The target is a chalcone isomerase domain-containing protein from Vibrio, or possibly one domain of it. The binding site combines a helical stretch bearing acidic and hydrophobic side chains, several strands, and a loop containing phenylalanines. The binder is a nanobody (VHH).

Target sequence: MKSLLLALTLFSMTVCFSQAAELHLSNSVVMDLTLPKEASHSSNLLILKFDDWHFSHEVIDPKTFFRPVDLTDIQHHFLKSVFYPNLRDNFPSWLRELANELAVSFGLPKSQVIDGKFDNFELIGSYDSISKQGYLFIFEEHQIHHISYFGEKEHYLNMTKTIKEK

Starting nanobody sequence: QVQLQESGGGLVQPGGSLRLSCAASGSNGRLLAMGWYRQTPGNQRELVATIYGSGKTLYADSLKGRFTISRENAENTVYLQMNSLKPEDTAIYYCKYLYLGPRNGLEDYWGQGTQVTVSS

Co-folded model of the target and the binder:
């Protein structure tokens, strides 16, 4: 009787270590996460740290995110073109070459493109196993979220699956 | 954290040649492109040439055929070979390195500039 009660007490304490959080990126976009070990933010940038992986989130400012390049009015098309080369056909050569260099930096074409479509947004990303970095963009009609990830591929893939529509 | 050292400028007669060099020390993320810009008196900086990590090059249309951009095998040094120089090429020449930073934004670094003067 004492050993059974002790076992139940230890089991319940172990179960209480895992908790969940809901991160609202916008009116449409939610991430269902475990509680991070650390959270910090500065201006528009949020950083969430876990045991052996972390990510940052920001909403892209098309004038400054790719400075000196101003992406005003073209940011959806340009950023998708980094993952899908057929979208570069009508670019001036300097922009086409920049899109290609960014794609290489994101591990493409060697890495697989990861994408998902929802009613009010689309996500597109990739993971580079050499640098252990992941890249993810969430496309809403009027804004783009950028998530930069560092860690092992398994956690990147699990993180992308936490993204849901409200 | 990236520092750029330019050299090779100077005074040259019309029709002459110069070779500019730019070396980078330090790093900040992934190097995407290296290039040369110039600034003439009373004007904004303008592109001269860019070389990308892939080895692809881009030149300003007005300079095509006279200037050649290249890089050292170690990839931390970029050169500009300037041939058939004209008085209108007189400018301060700046190297620029373009990096993909940790947040996957672009970050540019500029040299201090080197004067090129073309006059008889």

Residues are numbered sequentially along each chain, not by an antibody scheme. All structures here are computed, so every effect on binding is a prediction rather than a measurement.

At the start, the nanobody's CDR1 and CDR2 loops face the target's helical stretch from W94 to S105. CDR3 also reaches the target's loop at F65 and its strands around E58 and H146. Each candidate is made from, and compared with, the baseline: the best design so far.

## Candidate 1: L32F+G53Y

For the L32F+G53Y variant, predicted binding strength shrinks sharply. In the baseline, L32 of CDR1 rests against target E101 and L102, while the backbone of G53 in CDR2 hydrogen-bonds to that same glutamate. The variant has no reliable modelled pose. Two new aromatic rings may crowd the helix, though their effects cannot be separated.

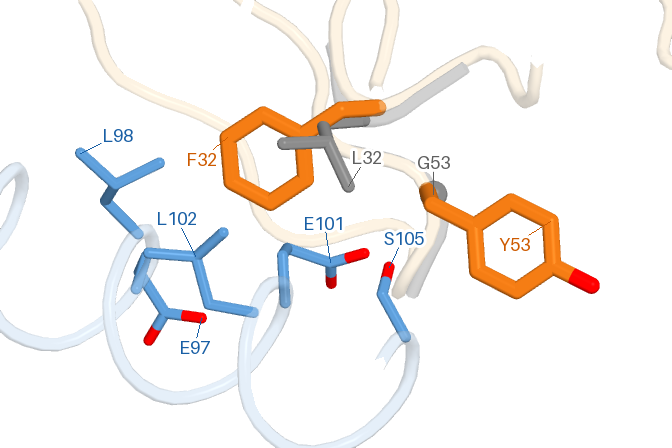
L32F+G53Y laid onto the baseline pose, with old side chains gray, new ones orange, and target residues, including E101 and L102, blue. Each close-up shows one of several predicted models, with close polar atoms joined by dashes; the discussion ignores those that don't recur across predictions.

## Candidate 2: S54V+D108T

When S54V+D108T is introduced, the modelled complex is far weaker. S54 in CDR2 hydrogen-bonds to target E101 through both backbone and side chain, whereas D108 in CDR3 only grazes target R67 and P68. The variant cannot be placed with confidence. Valine's lack of a hydroxyl is a plausible cost, as is the loss of negative charge near the arginine.

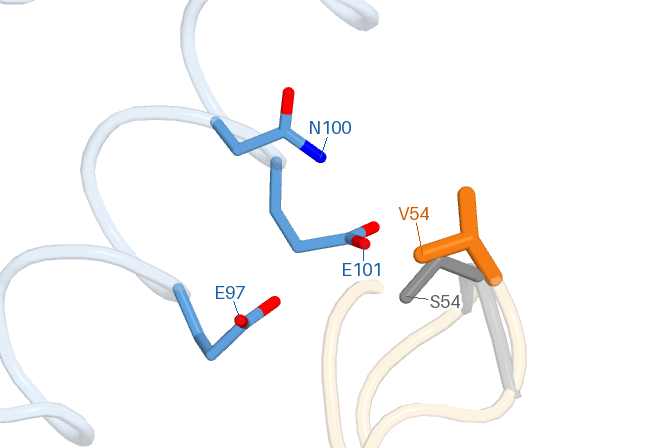
S54V laid onto the baseline pose, beside target E97, N100 and E101.

## Candidate 3: R103S+G105D

Bearing R103S+G105D, the nanobody is predicted to bind much less strongly. In CDR3, R103 lies against target L45 and forms a salt bridge with target E58, while G105 brushes target F65. The new contacts are uncertain, but serine cannot make that salt bridge, and the added aspartate may repel the glutamate.

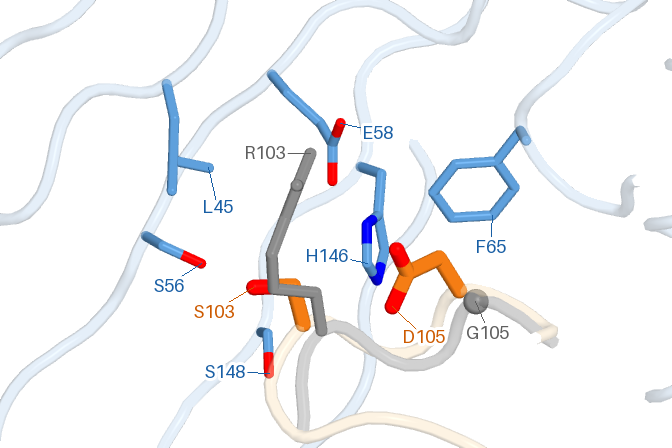
R103S+G105D with target L45, E58 and F65.

## Candidate 4: G53A+N104G

The computed effect of G53A+N104G is unfavorable for binding. N104 in CDR3 sits against target Y135 and H146 and hydrogen-bonds to target H146 and S148. No dependable pose emerges for the variant. Glycine removes the side chain reaching those strands, while alanine may disturb the CDR2 backbone beside target E101.

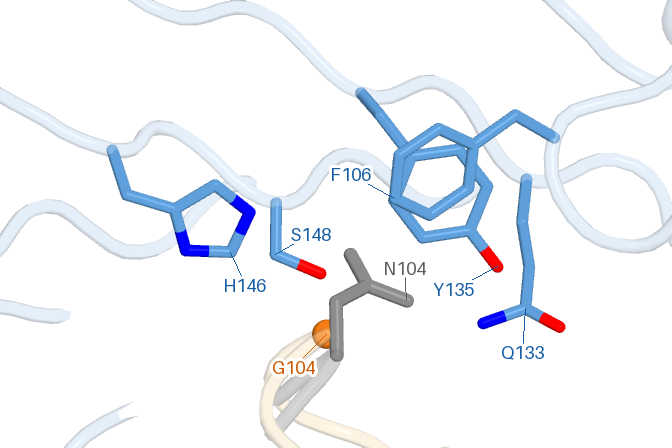
N104G with target Y135, H146 and S148.

## Candidate 5: G53L+D108N

For the G53L+D108N variant, expected binding strength falls steeply. Leucine adds bulk where the binder's backbone meets target E101, and asparagine removes a charge near target R67. Glycine allows backbone shapes that other residues resist, which may matter here, but without a trustworthy pose the cause stays open.

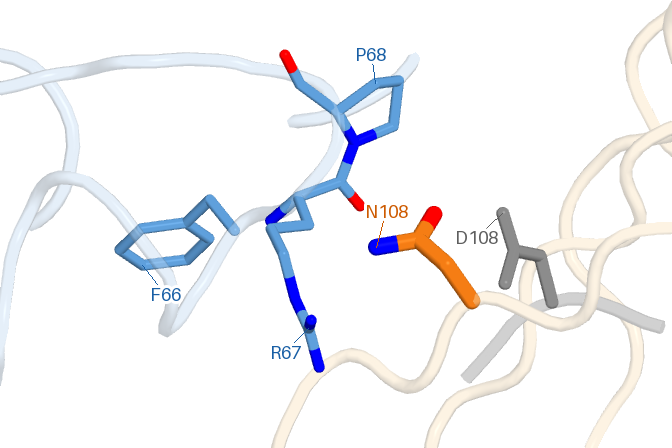
D108N with target F66, R67 and P68.

## Candidate 6: L58F+G105N

When L58F+G105N is introduced, the predicted complex is about as tight as before. In CDR2, L58 contacts target W94, and phenylalanine extends that contact to target S93 and E97. Binder N105 settles against target F65, which glycine only skims.

Elsewhere, binder Y52 gains contact with target L98 and binder S54 hydrogen-bonds to target E97, but binder L100 leaves target L102. Gains and losses may cancel, and the starting design remains the baseline.

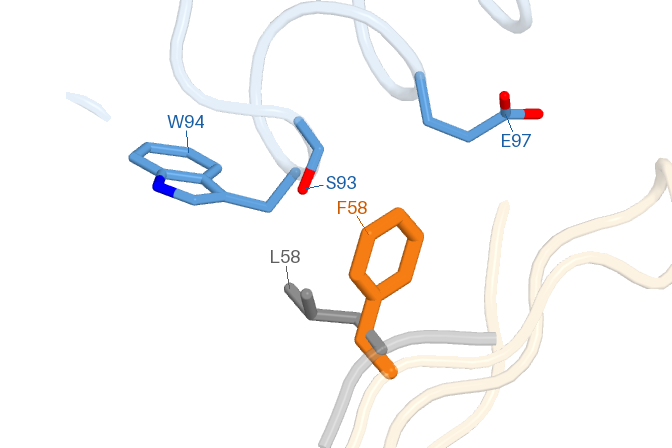
L58F with target S93, W94 and E97.

## Candidate 7: L98F+P102V

Bearing L98F+P102V, the nanobody is expected to bind far less strongly. Both CDR3 residues make only marginal contact in the baseline: binder L98 with target P68 and L98, and binder P102 with target S148. These contacts do not explain the loss, and the variant's placement is uncertain. A change in loop shape is one possibility.

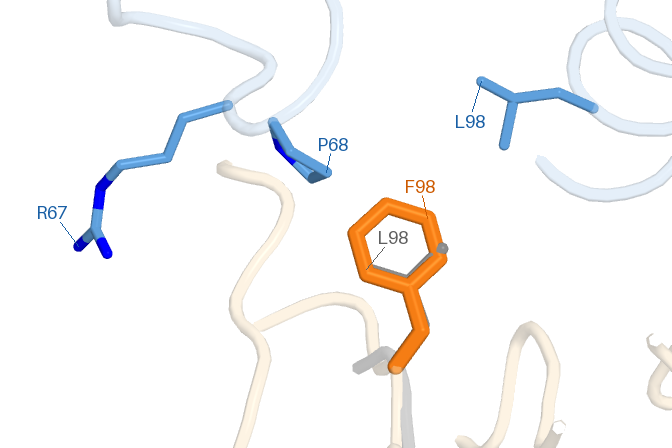
Binder L98F laid onto the baseline pose, near target R67, P68 and L98.

## Candidate 8: R30K+L32I

The predicted effect of R30K+L32I is roughly neutral for binding. In CDR1, lysine preserves arginine's contact with target S105 and the hydrogen bond to its backbone, and adds a salt bridge to target D128. Isoleucine keeps target E101 but loses target L102, which binder L106 now contacts. An exposed salt bridge may add little because water competes for both charges. Neither mutation is kept.

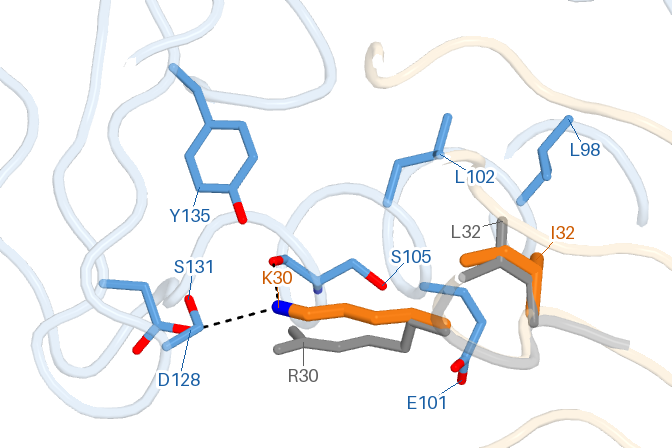
R30K+L32I with target E101, L102, S105 and D128.

## Candidate 9: N104H+E107K

For the N104H+E107K variant, computed binding strength drops greatly. Histidine replaces the asparagine that bonds to target H146 and S148, and lysine reverses a CDR3 charge at the fringe of target R67. Repulsion from that arginine could contribute, but there is no reliable pose, and this pair alone cannot assign the loss to either mutation.

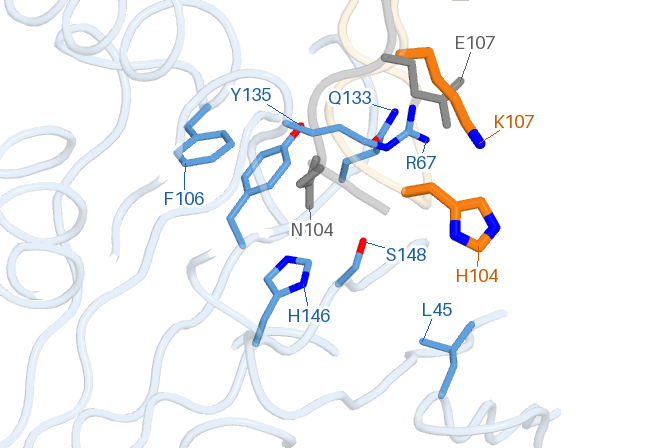
N104H+E107K laid onto the baseline pose, with target R67, Y135, H146 and S148.

## Candidate 10: L32K+N104S

When L32K+N104S is introduced, the complex is predicted to be much weaker. Lysine puts a charge where leucine meets target E101 and the hydrophobic L102. Serine may be too short to reproduce asparagine's contacts with target Y135, H146 and S148. Either could be costly, though the variant's binding geometry is unresolved.

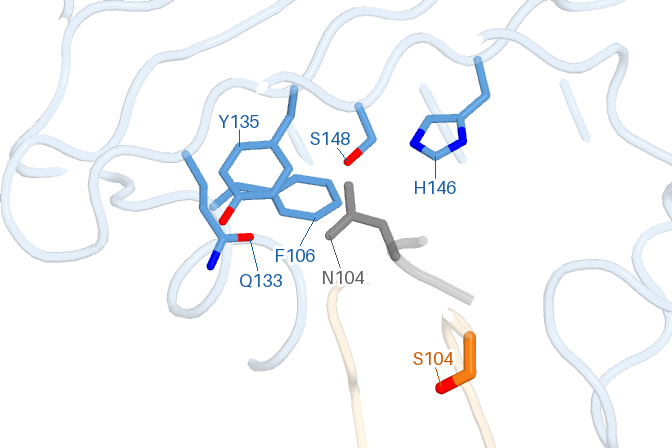
N104S laid onto the baseline pose, with target Y135, H146 and S148.

## Candidate 11: S54Y+D108Q

Bearing S54Y+D108Q, the nanobody is modelled as binding far less strongly. No convincing pose is found. Tyrosine has a hydroxyl, but probably holds it too far out to replace serine's bond to target E101. Glutamine also removes the negative charge near target R67.

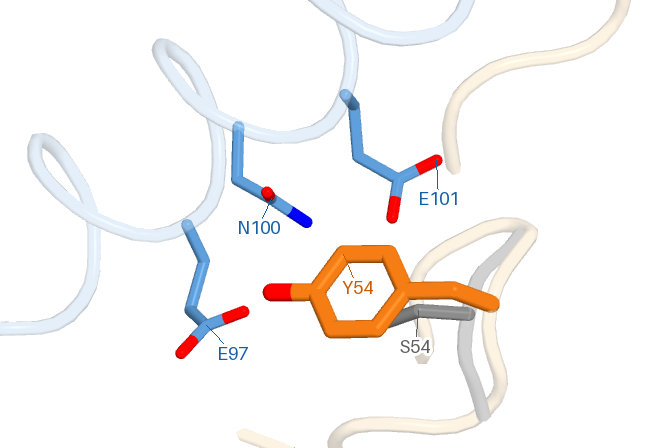
S54Y laid onto the baseline pose, beside target E97, N100 and E101.

## Candidate 12: L58D+G105F

The computed effect of L58D+G105F is favorable for binding. Binder D58 trades leucine's contact with target W94 for a hydrogen bond to target S93. Binder F105 lies against target E58 and F65, covering surface that glycine hardly reaches.

These gains appear to outweigh the hydrogen bonds lost from binder R30 and Y52 to the target backbone, and from the S54 side chain to target E101. Neither mutation can be credited alone, and both enter the new baseline.

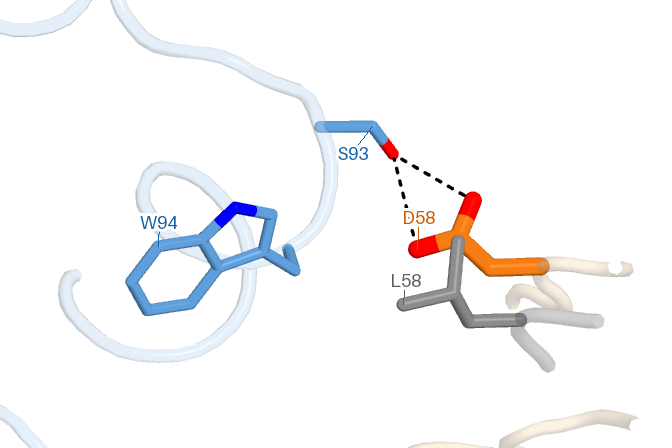
L58D with target S93 and W94.

## Candidate 13: R30K+L32F

For the R30K+L32F variant, predicted binding strength shrinks severely. In the baseline, binder R30 hydrogen-bonds to target S105 and binder L32 touches target E101; the variant has no dependable pose. R30K is tolerated alongside isoleucine in candidate 8, so suspicion falls on the bulkier phenylalanine, although the baseline has since changed.

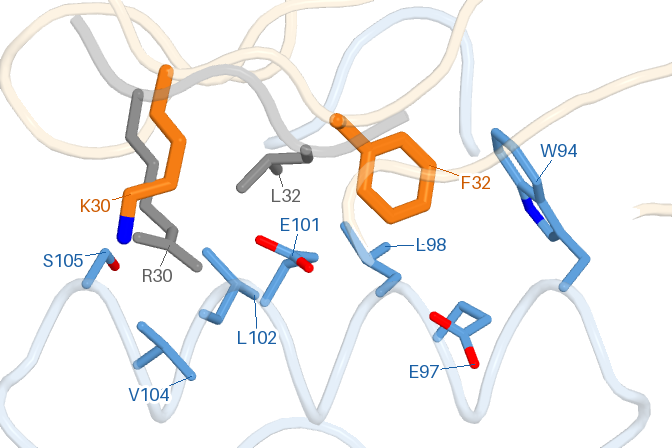
R30K+L32F with target E101, L102 and S105.

## Candidate 14: Y52F+L106I

When Y52F+L106I is introduced, the modelled complex is tighter. In CDR2, Y52 rests on target E97, whereas F52 spreads across target W94, E97, L98 and E101, perhaps because the ring sits closer without its hydroxyl. In CDR3, L106 contacts target F66 and L98. I106 meets target F66, P68 and L102, and restores a backbone-to-backbone hydrogen bond with target F65 seen in the starting design.

Binder T50 and L98 also gain contact with target W94, and binder L32 with target L102, while binder K56 loses its salt bridge to target E97. Both mutations are carried forward.

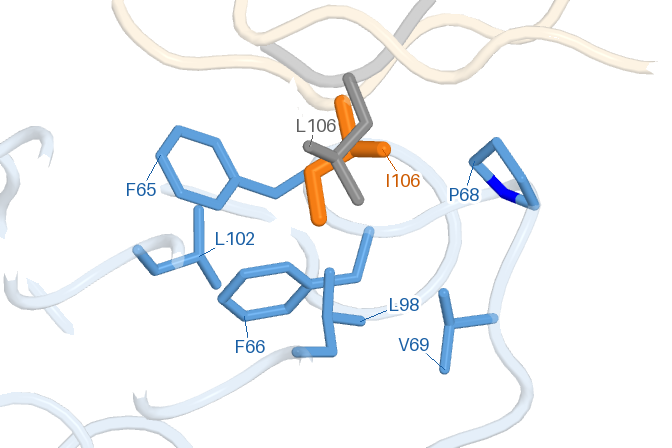
L106I with target F65, F66, P68, L98 and L102.

## Candidate 15: F52I+D108N

Bearing F52I+D108N, the nanobody is predicted to bind much less strongly. Isoleucine removes the ring spanning the target helix from W94 to E101. In this baseline, binder D108 touches target P68 and forms a salt bridge with target R67, which neutral asparagine cannot make. The variant cannot be positioned reliably, and either loss could be responsible.

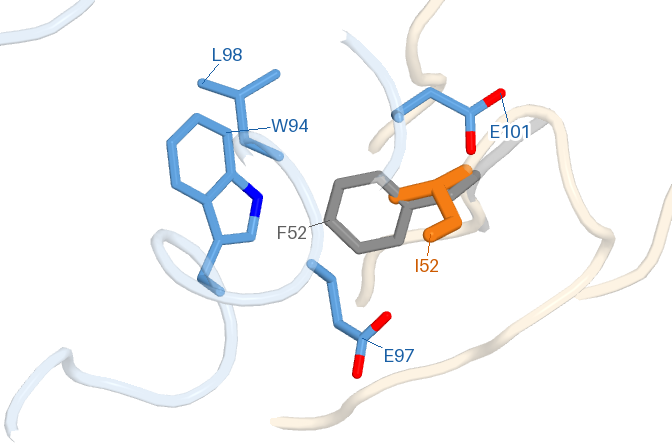
F52I laid onto the baseline pose, with target W94, E97, L98 and E101.

## Candidate 16: N104H+F105N

The predicted effect of N104H+F105N is favorable for binding. Binder N104 contacts target F106, Y135 and H146, hydrogen-bonding to the last. H104 instead bonds to target Q133 and S148 and lies against Y135, H146 and S148, suggesting that a polar ring suits these strands. Binder N105 keeps target F65 but gives up phenylalanine's contacts with target E58 and T64.

Binder K56 regains its salt bridge to target E97, binder R30 reaches target V104, and the backbone of binder R103 bonds to target H146. Both mutations are kept. In hindsight, the loss in candidate 9 may reflect E107K or the different surrounding sequence.

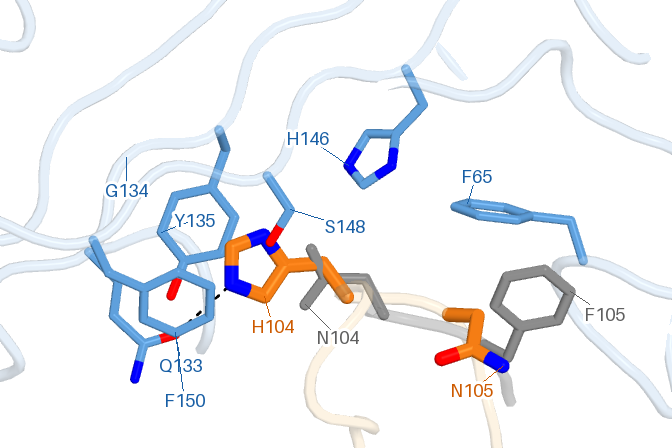
N104H+F105N with target F65, Q133, Y135, H146 and S148.

## The best design and what the predictions favor

Candidate 16 is the best design overall. It differs from the start by Y52F+L58D+N104H+G105N+L106I and is predicted to bind far more strongly, with a confidently modelled interface.

Final nanobody sequence: QVQLQESGGGLVQPGGSLRLSCAASGSNGRLLAMGWYRQTPGNQRELVATIFGSGKTDYADSLKGRFTISRENAENTVYLQMNSLKPEDTAIYYCKYLYLGPRHNIEDYWGQGTQVTVSS

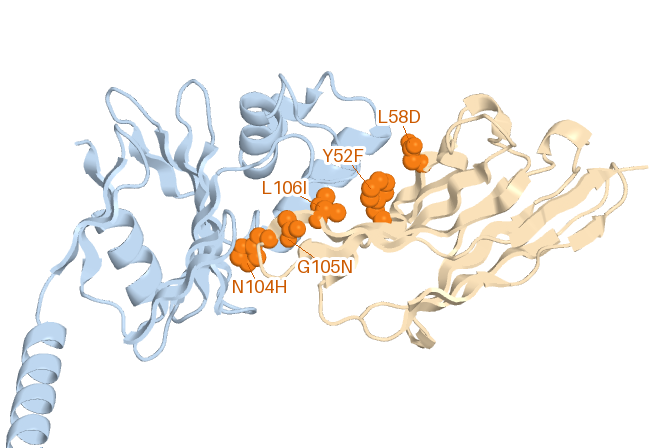
The whole final complex, with the target pale blue, the binder pale orange, and side chains that differ from the start as orange spheres.

Along the target's helical stretch, the predictions favor designs with phenylalanine at binder position 52, an aliphatic side chain at 32, and the small G53 and S54 hydrogen-bonding to target E101. Binder L47, T50, D58 and L98 gather around target W94, with D58 also bonding to target S93. Binder K56 pairs with target E97, and a long basic residue at binder position 30 meets target S105.

In CDR3, they favor complementary charges: R103 for target E58 and D108 for target R67. Between these, the best arrangement has histidine at 104 against the strands, asparagine at 105 against target F65, and isoleucine at 106 bridging the target's loop and helix. Binder positions 58 and 105 accept quite different side chains.

The predictions disfavor designs that enlarge binder G53 or S54, put phenylalanine or lysine at 32, remove the ring at 52, shorten the side chain at 104, carry L98F+P102V, or remove or reverse the charges at 103, 107 and 108. Because every mutation is tested with a partner, each of these single-position preferences remains an inference.